# Refining a Three-Sided Interface on a Histone-Like Protein

Target, a histone-like protein from Micrococcales (possibly one domain of it): MHAMAGLPLRHLCGYALGSRDRTGLLWRERTRVNKADLVDALEHRIGGKKAAADAIEAVFDVIIREVAAGGKVGITGFGTFERVDRAARTGRNPRTGESVRIESTAVPKFRPGTAFKMYVAEPETLPKSGPAAARAAAGTAAEVRSRAEATIRANKAKRKAGKNA

Starting design, a 76-residue minibinder: SSEEVVAIVAEVLEKYNLSPEELIEFLKKLLEENPDVPKEALVHIAILVEAKYMESDESEKVTDGLDALFAQFSKQ

Here is the predicted structure of the unmutated complex.
Amino acid sequence: MHAMAGLPLRHLCGYALGSRDRTGLLWRERTRVNKADLVDALEHRIGGKKAAADAIEAVFDVIIREVAAGGKVGITGFGTFERVDRAARTGRNPRTGESVRIESTAVPKFRPGTAFKMYVAEPETLPKSGPAAARAAAGTAAEVRSRAEATIRANKAKRKAGKNA
Amino acid sequence: SSEEVVAIVAEVLEKYNLSPEELIEFLKKLLEENPDVPKEALVHIAILVEAKYMESDESEKVTDGLDALFAQFSKQ
Repeated sequence: MHAMAGLPLRHLCGYALGSRDRTGLLWRERTRVNKADLVDALEHRIGGKKAAADAIEAVFDVIIREVAAGGKVGITGFGTFERVDRAARTGRNPRTGESVRIESTAVPKFRPGTAFKMYVAEPETLPKSGPAAARAAAGTAAEVRSRAEATIRANKAKRKAGKNA
Repeated sequence: SSEEVVAIVAEVLEKYNLSPEELIEFLKKLLEENPDVPKEALVHIAILVEAKYMESDESEKVTDGLDALFAQFSKQ
């Protein structure tokens, strides 16, 4: 049972529900989420498959063009897309071992925000309702204070009525 | 409470234009005084700070400081 030696069965749950094989291959790699899956997830909220597809394509197109022009695209609660220049350097031809000049280039880079990093490290920190990449409480201090006061008031009322729970 | 800690952060961000160093020091003291703050509140604080500093030239420094601070707090 070498699976117990640290080789986990990665897709057992997702695929094994649909098929089984007693010859020892019980599962297959789960499919990853692609653009079509994103369109499907948005269709209900946007009012149609074409509109959802157009919106998703437009978002990526704007990001690509802005970064290619040297700008940054920052999304609160998510991260920042930017262009990073890499200096020219010397490398090696992997076929011959020969030293070669590698010219300077620019690459896109994504810097995840602190919130996104925390969601990935601790999925239980994801909001139970509302969007993960939201600015829901990023308004004025008065708006945040009002929500905090309402929450404190509700918690005090819940504590006084603790027999209901 | 965690809502109160988040509200304090929101108020400070609204009233003051702290340097990255001042901000991280303020947050460090606040979290030391409130060690029971849940990780969900740390996420909320991160969102508030990111929203304030997103267009600043120092946004990367702020993000790096937050990451380091929260990594230490989360080891608790």

The target site combined two helices, one running through Thr114, Met118 and Thr125 and the other from Ala141 to Arg159, with strand and loop residues around Gly74–Thr80 and Arg111–Gly113. It mixed small and greasy surfaces with charged side chains.

In the starting design, binder helix 1 lay along the target's second helix. Binder helix 3 covered Met118 and reached Gly74 and Ile75, while binder helix 4 placed acidic residues near the target's Arg111 and Lys117. No binding was measured here: the structures and the outcomes below are all computed. Each step was compared with the best design so far.

## Step 1: Thr63Ser and Asp67Glu

Thr63Ser and Asp67Glu, both in binder helix 4, came out level with the starting design in the prediction, so the start was kept. Residue 63 only grazed target Thr114 before and after. Glu67 kept the salt bridge to target Lys117 but lost Asp67's hydrogen bond to Thr114. The pose also shifted, and binder Glu50 gained a hydrogen bond to Thr114 while losing one to the backbone of Gly77. Gains and losses may have roughly cancelled.

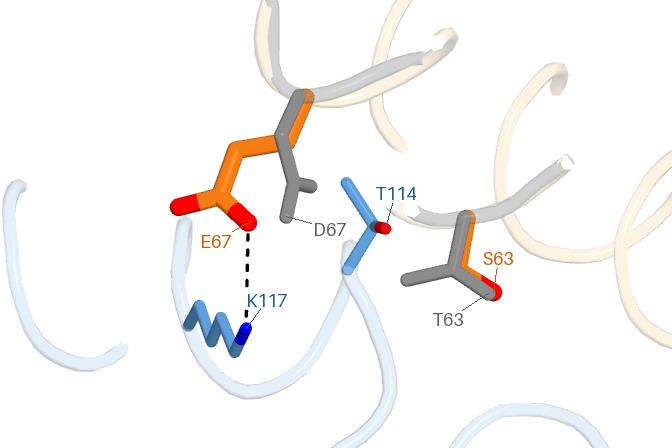
Thr63Ser and Asp67Glu are shown near target Thr114 and Lys117, with the old side chains gray, the new ones orange, the target's residues blue, and the old binder laid onto the new pose. Here and below, any dashes link polar atoms that lie close in one sampled model; some don't hold up in repeat predictions, and the text doesn't count them.

## Step 2: Thr63Gln

Thr63Gln, in binder helix 4, was a better predicted binder than the start and became the best design so far. Thr63 had made only slight contact with target Thr114. Gln63 hydrogen-bonded to Arg111 and to the backbone of Pro112, and lay against Arg111 and Gly113. The longer, polar side chain probably helped by reaching partners that threonine could not.

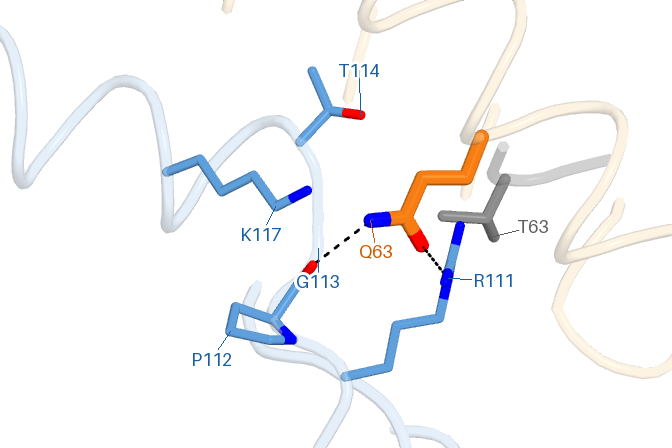
Thr63Gln is shown with target Arg111, Pro112, Gly113, Thr114 and Lys117.

## Step 3: Leu42Tyr and Met54Gln

Leu42Tyr and Met54Gln, both in binder helix 3, made a design less likely to bind, by the model, and neither was carried forward. Tyr42 still packed against target Met118, as Leu42 had. Met54 had rested on Gly74 and Ile75; Gln54 gave up those contacts for a hydrogen bond to Thr76. Losing greasy contact at 54 may have cost more than the new bond returned, though the pair was not separated.

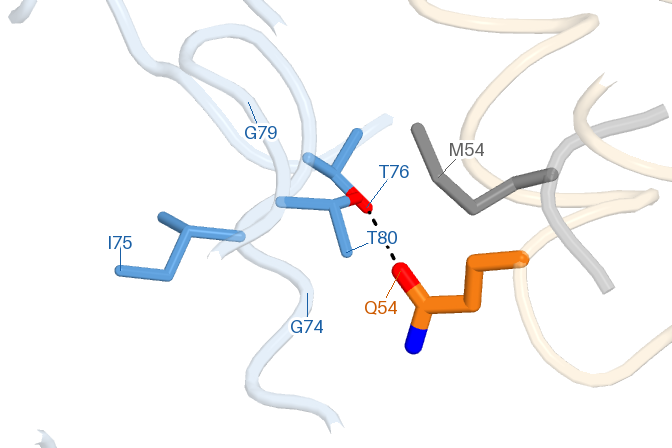
Met54Gln is shown beside target Gly74, Ile75, Thr76, Gly79 and Thr80.

## Step 4: Glu11Leu and Leu66Gln

Glu11Leu in binder helix 1 and Leu66Gln in helix 4 were favored together by the calculation, and both entered the best design so far. Glu11 had hardly met the target; Leu11 packed on Ala148, Glu149 and Ile152. Gln66 lost most of Leu66's contact with Thr114. A greasy side chain suits Ala148 and Ile152, a likely source of the gain, but the two mutations were not tested apart.

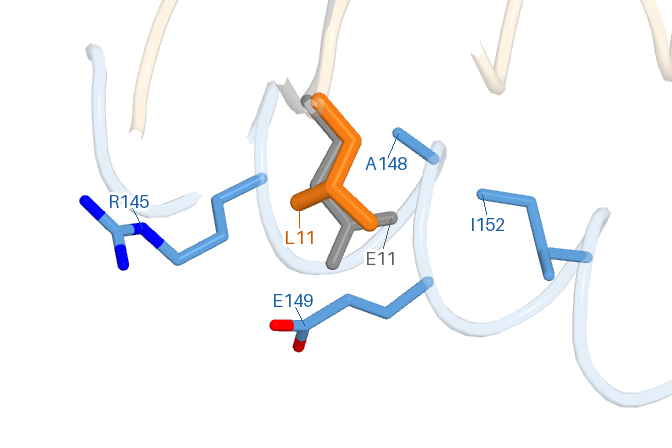
Glu11Leu is shown against target Arg145, Ala148, Glu149 and Ile152.

## Step 5: Glu14Lys

Glu14Lys, in binder helix 1, was a poorer predicted binder, and Glu14 stayed. Glu14 had formed a salt bridge with the target's Arg145. Lys14 put a second positive charge close to that arginine, so repulsion is the likely reason.

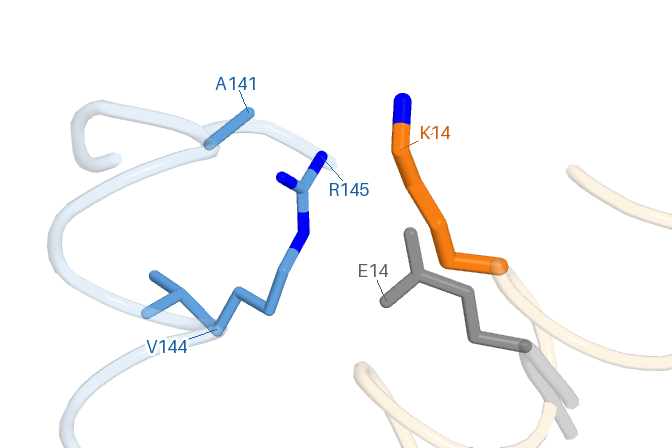
Glu14Lys is shown near target Ala141, Val144 and Arg145.

## Step 6: Leu48Phe and Glu60Ile

Leu48Phe in binder helix 3 and Glu60Ile in helix 4 came out behind in the prediction, and both were dropped. Phe48 kept contact with target Ala136 and added Ala138, while Ile60 still lay on Arg111. Elsewhere, binder Ser59 and Gln63 lost their hydrogen bonds to Arg111, and Ala7 lost its contact with Ala148; Asp64 gained a salt bridge to Arg111. The lost bonds may explain the drop, but neither mutation can be singled out.

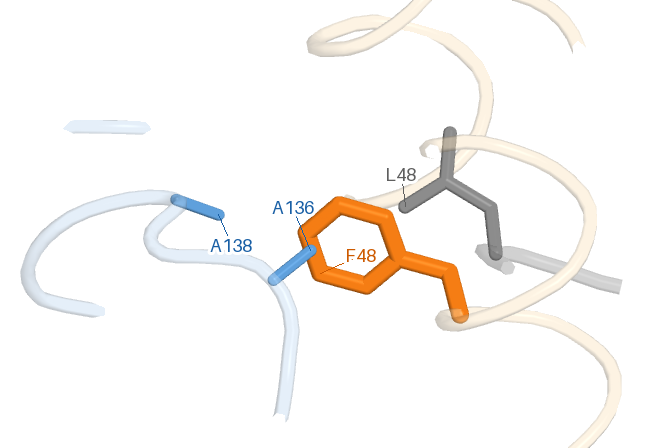
Leu48Phe is shown with target Ala136 and Ala138.

## Step 7: Leu11Ile

Leu11Ile, in binder helix 1, was neither favored nor disfavored by the calculation, and Leu11 remained. Ile11 kept the contacts with target Ala148 and Glu149 but lost the one with Ile152. The two side chains are equally greasy and similar in size, which may be why the swap mattered so little.

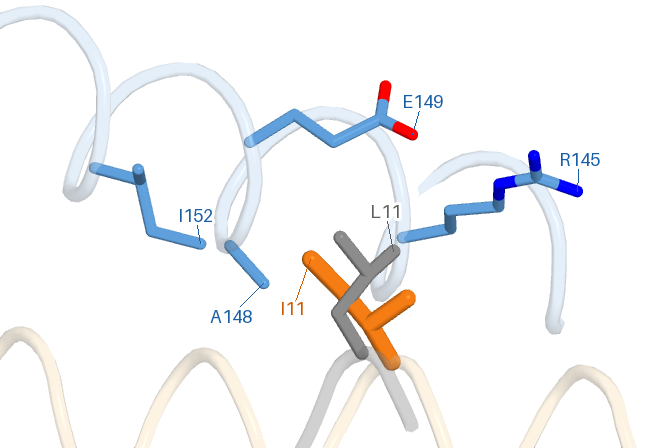
Leu11Ile is shown with target Arg145, Ala148, Glu149 and Ile152.

## Step 8: Glu50Met and Glu60Tyr

Glu50Met in binder helix 3 and Glu60Tyr in helix 4 were far less likely to bind, by the model, and were not kept. Glu50 had packed on target Thr76 and hydrogen-bonded to the backbone of Gly77; Glu60 had packed on Arg111. The prediction settled on no reliable placement for the variant, so it offers no new contacts to read. Methionine cannot replace glutamate's hydrogen bond, a possible factor, but the pair leaves the cause open.

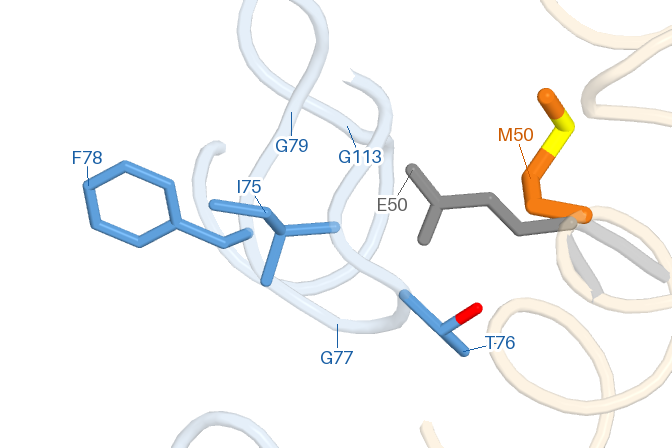
Glu50Met is shown near target Ile75, Thr76, Gly77, Phe78, Gly79 and Gly113, with the variant laid onto the earlier design's pose.

## Step 9: Ala46Asn

Ala46Asn, in binder helix 3, was strongly disfavored by the calculation, and Ala46 was retained. The alanine had packed on target Thr114. With asparagine, the model could not place the binder with any certainty. A larger, polar side chain may not suit a spot where a small one had sat against the target.

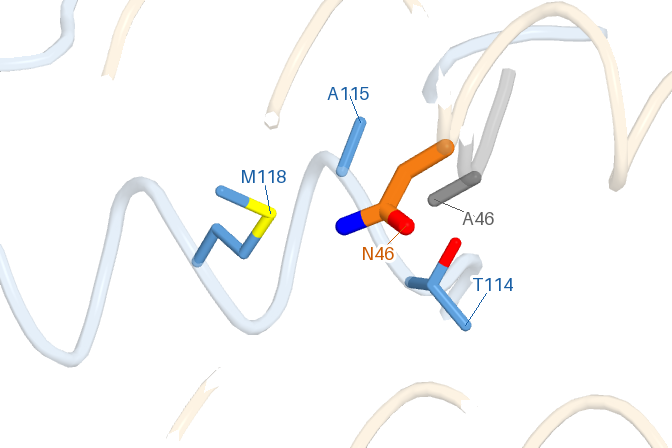
Ala46Asn is shown near target Thr114, Ala115 and Met118.

## Step 10: Lys39Arg and Gln63Tyr

Lys39Arg in binder helix 3 and Gln63Tyr in helix 4 gave a much poorer predicted binder, and the best design so far stood. Arg39 lost Lys39's salt bridge with target Glu122, though it gained contacts with Met118 and Thr125, including hydrogen bonds. Tyr63 lost the hydrogen bonds to Arg111 and the backbone of Pro112 and merely brushed Thr114. Those losses at 63 probably contributed, but the pair does not show how much.

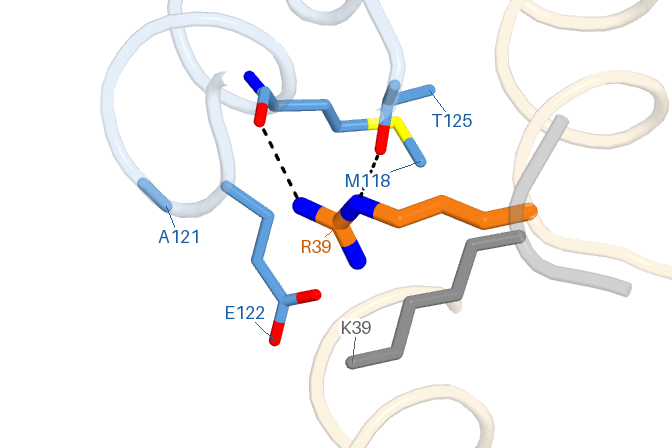
Lys39Arg is shown with target Met118, Ala121, Glu122 and Thr125.

## Step 11: Leu42Ile

Leu42Ile, in binder helix 3, came out behind in the prediction and was not adopted. Both side chains packed on target Met118. Around Arg111, binder Ser59 lost a hydrogen bond, while Asp64 gained a salt bridge and Gln63 gained packing. These contacts do not explain the poorer result.

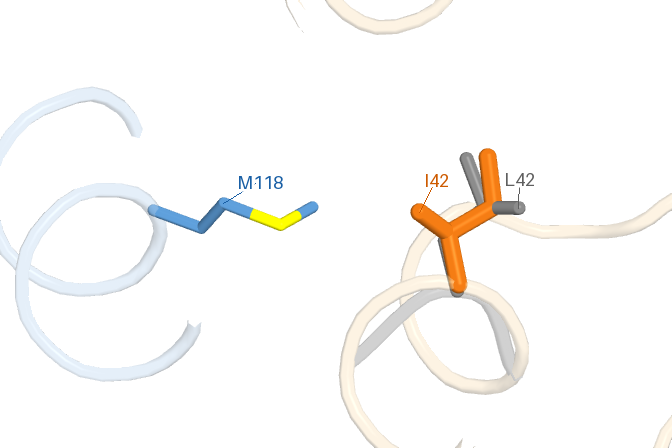
Leu42Ile is shown against target Met118.

## Step 12: Glu14Val and Glu60Lys

Glu14Val in binder helix 1 and Glu60Lys in helix 4 made a better predicted binder, and the pair was carried into the best design so far. Val14 gave up Glu14's salt bridge with target Arg145 and packed instead on Ala141 and Val144. Lys60 kept contact with Arg111 despite their like charges. Greasy contact at 14 is a plausible source of the gain, but the share of each mutation is unknown.

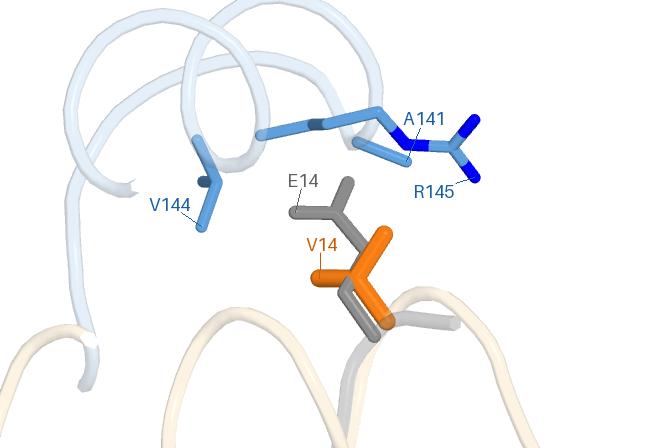
Glu14Val is shown with target Ala141, Val144 and Arg145.

## Step 13: Met54Phe

Met54Phe, in binder helix 3, was less likely to bind, by the model, so Met54 stayed. Methionine had packed on target Gly74, Ile75 and Thr76; phenylalanine kept only Gly74. The bulkier, more rigid ring probably fitted this surface less well.

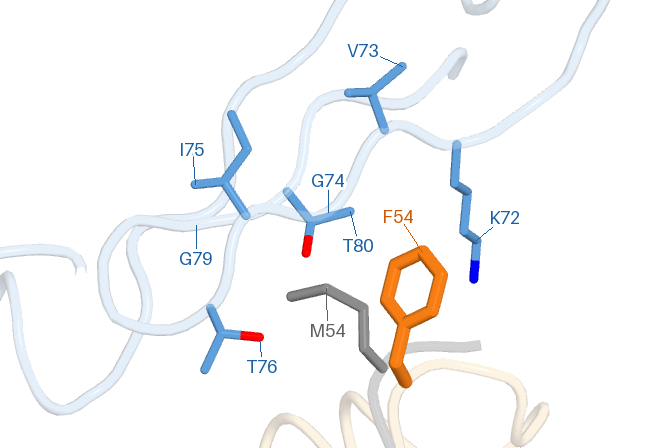
Met54Phe is shown near target Lys72, Val73, Gly74, Ile75, Thr76, Gly79 and Thr80.

## Step 14: Ala7Phe

Ala7Phe, in binder helix 1, was a far poorer predicted binder and was rejected. Phe7 touched target Arg147, Ala148 and Thr151 but lost Ala7's contact with Ile152. Nearby, binder Ser1 lost its hydrogen bond to Asn155, Glu4 its packing on Asn155, and Ile8 its packing on Ile152. The large ring probably crowded a place that had held a small side chain.

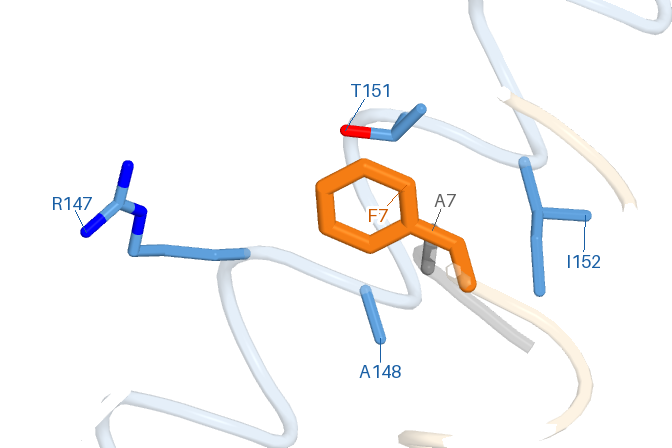
Ala7Phe is shown with target Arg147, Ala148, Thr151 and Ile152.

## Step 15: Ala51Leu and Lys60His

Ala51Leu in binder helix 3 and Lys60His in helix 4 fell far behind in the prediction, and neither was kept. Residue 51 made only slight contact with target Thr76 and Ala136 either way, and residue 60 stayed on Arg111. Ser59 lost its hydrogen bond to Arg111, while Asp64 gained a salt bridge there and Leu11 gained packing on Ile152. Contacts this similar do not account for so large a drop.

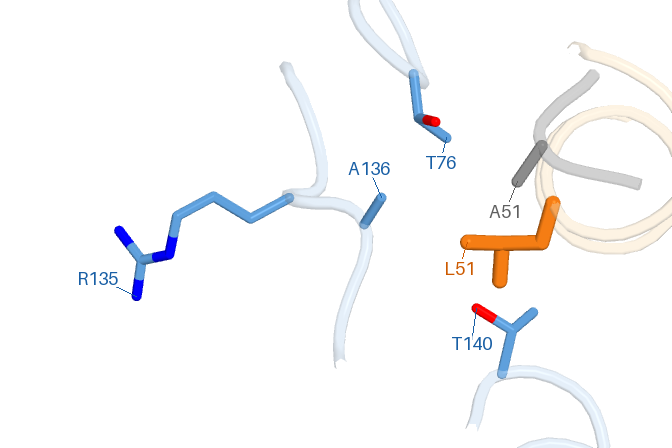
Ala51Leu is shown near target Thr76, Arg135, Ala136 and Thr140.

## Step 16: Glu4Arg and Lys60Val

Glu4Arg in binder helix 1 and Lys60Val in helix 4 were disfavored by the calculation, and both were left out. Glu4 had packed on target Asn155 and formed a salt bridge with Arg159. Arg4 still packed on Asn155 but brought a like charge close to Arg159, a probable cost. Val60 stayed against Arg111, where Ser59 lost a hydrogen bond and Asp64 gained a salt bridge. The mutations were not separated.

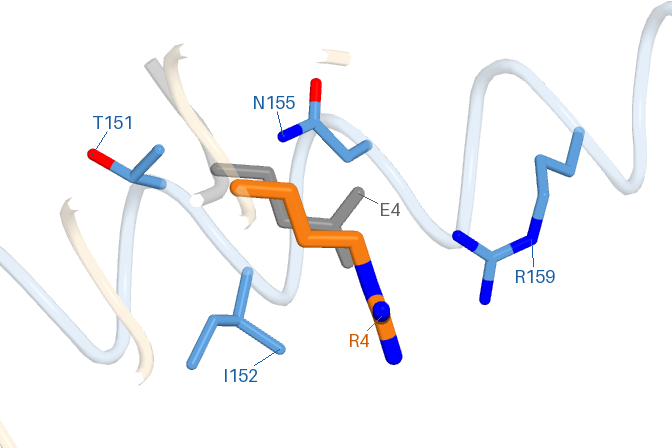
Glu4Arg is shown with target Thr151, Ile152, Asn155 and Arg159.

## Step 17: Glu3Ala and Ala7Gly

Glu3Ala and Ala7Gly, both in binder helix 1, gave a poorer predicted binder, and the best design so far was unchanged. Glu3 had only skimmed target Thr151, and Ala3 made no lasting contact. Gly7 lost nearly all of Ala7's packing on Ala148, Thr151 and Ile152. Ser1 and Glu4 also lost their contacts with Asn155, and Glu4 its salt bridge with Arg159. Glycine's missing side chain probably mattered, though the pair cannot prove it.

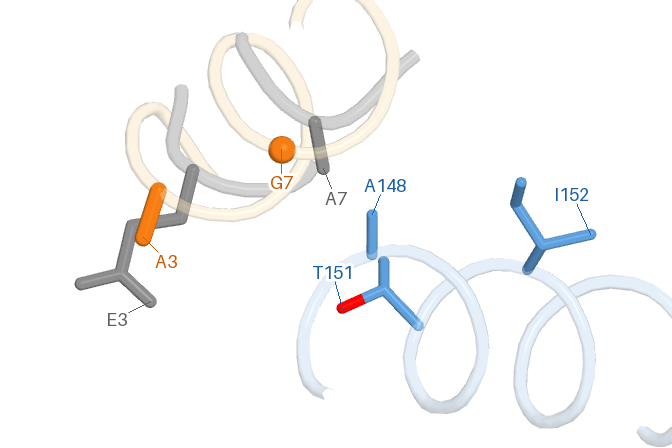
Ala7Gly and Glu3Ala are shown with target Ala148, Thr151 and Ile152.

## Step 18: Ile47Val

Ile47Val, in binder helix 3, was about as likely to bind, by the model, and Ile47 was kept. Isoleucine had packed on target Ala115 and Ala134; valine made only light contact with these and with neighbors including Thr76 and Ala136. Both are greasy and differ little in size, which may explain the small effect.

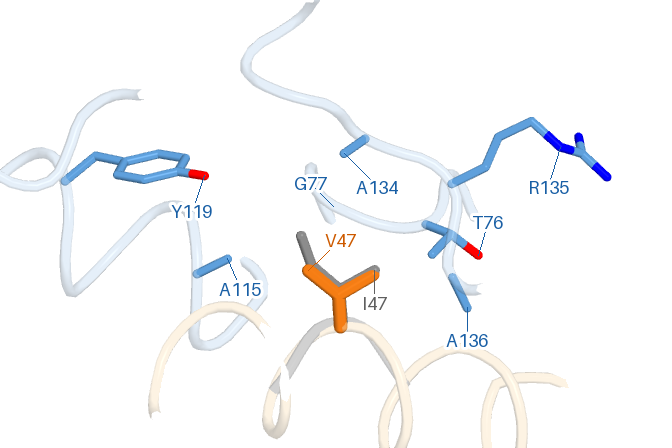
Ile47Val is shown with target Thr76, Gly77, Ala115, Tyr119, Ala134, Arg135 and Ala136.

## The final design

The best design overall was the one reached at step 12, with Glu11Leu, Glu14Val, Glu60Lys, Thr63Gln and Leu66Gln. It was a far better predicted binder than the start, and the model placed its interface with confidence.

Final design: SSEEVVAIVALVLVKYNLSPEELIEFLKKLLEENPDVPKEALVHIAILVEAKYMESDESKKVQDGQDALFAQFSKQ

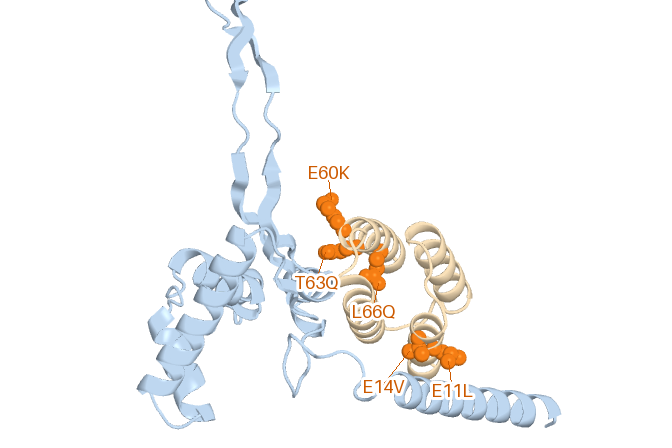
The whole final complex is shown with the target in pale blue, the binder in pale orange, and the side chains that differ from the start as orange spheres.

## What this target wants from a binder

Along the target's second helix, the predictions favored greasy side chains at binder positions 11 and 14. Leucine and isoleucine were near equals at 11, while lysine at 14, facing Arg145, was disfavored. Position 7 favored alanine: phenylalanine was far worse, and glycine fared poorly alongside Glu3Ala. An acidic residue at 4 suits Arg159, though its reversal was tested only in a pair.

On binder helix 3, the predictions favored leucine at 42 over isoleucine, and methionine at 54 over phenylalanine. Tyrosine at 42 and glutamine at 54 lost only as a pair. Alanine at 46 should stay small, since asparagine was much worse, while 47 accepted isoleucine or valine. Keeping Glu50 and Lys39 for their polar contacts is sensible but less certain, because their replacements were tested only in pairs.

On binder helix 4, Gln63 had the clearest support, improving the prediction on its own through polar contacts with Arg111 and Pro112. Asp67 bonded with Thr114 and Lys117, but glutamate there, tested with Thr63Ser, made little difference. Lysine at 60 was favored only alongside Glu14Val, and the other residues tried there were never isolated, so that position remains open.

Overall, the predictions favor modest greasy side chains against the second helix, close-fitting ones on helix 3, and polar reach around Arg111. They advise against bulk at position 7 and added positive charge facing Arg145, and probably Arg159.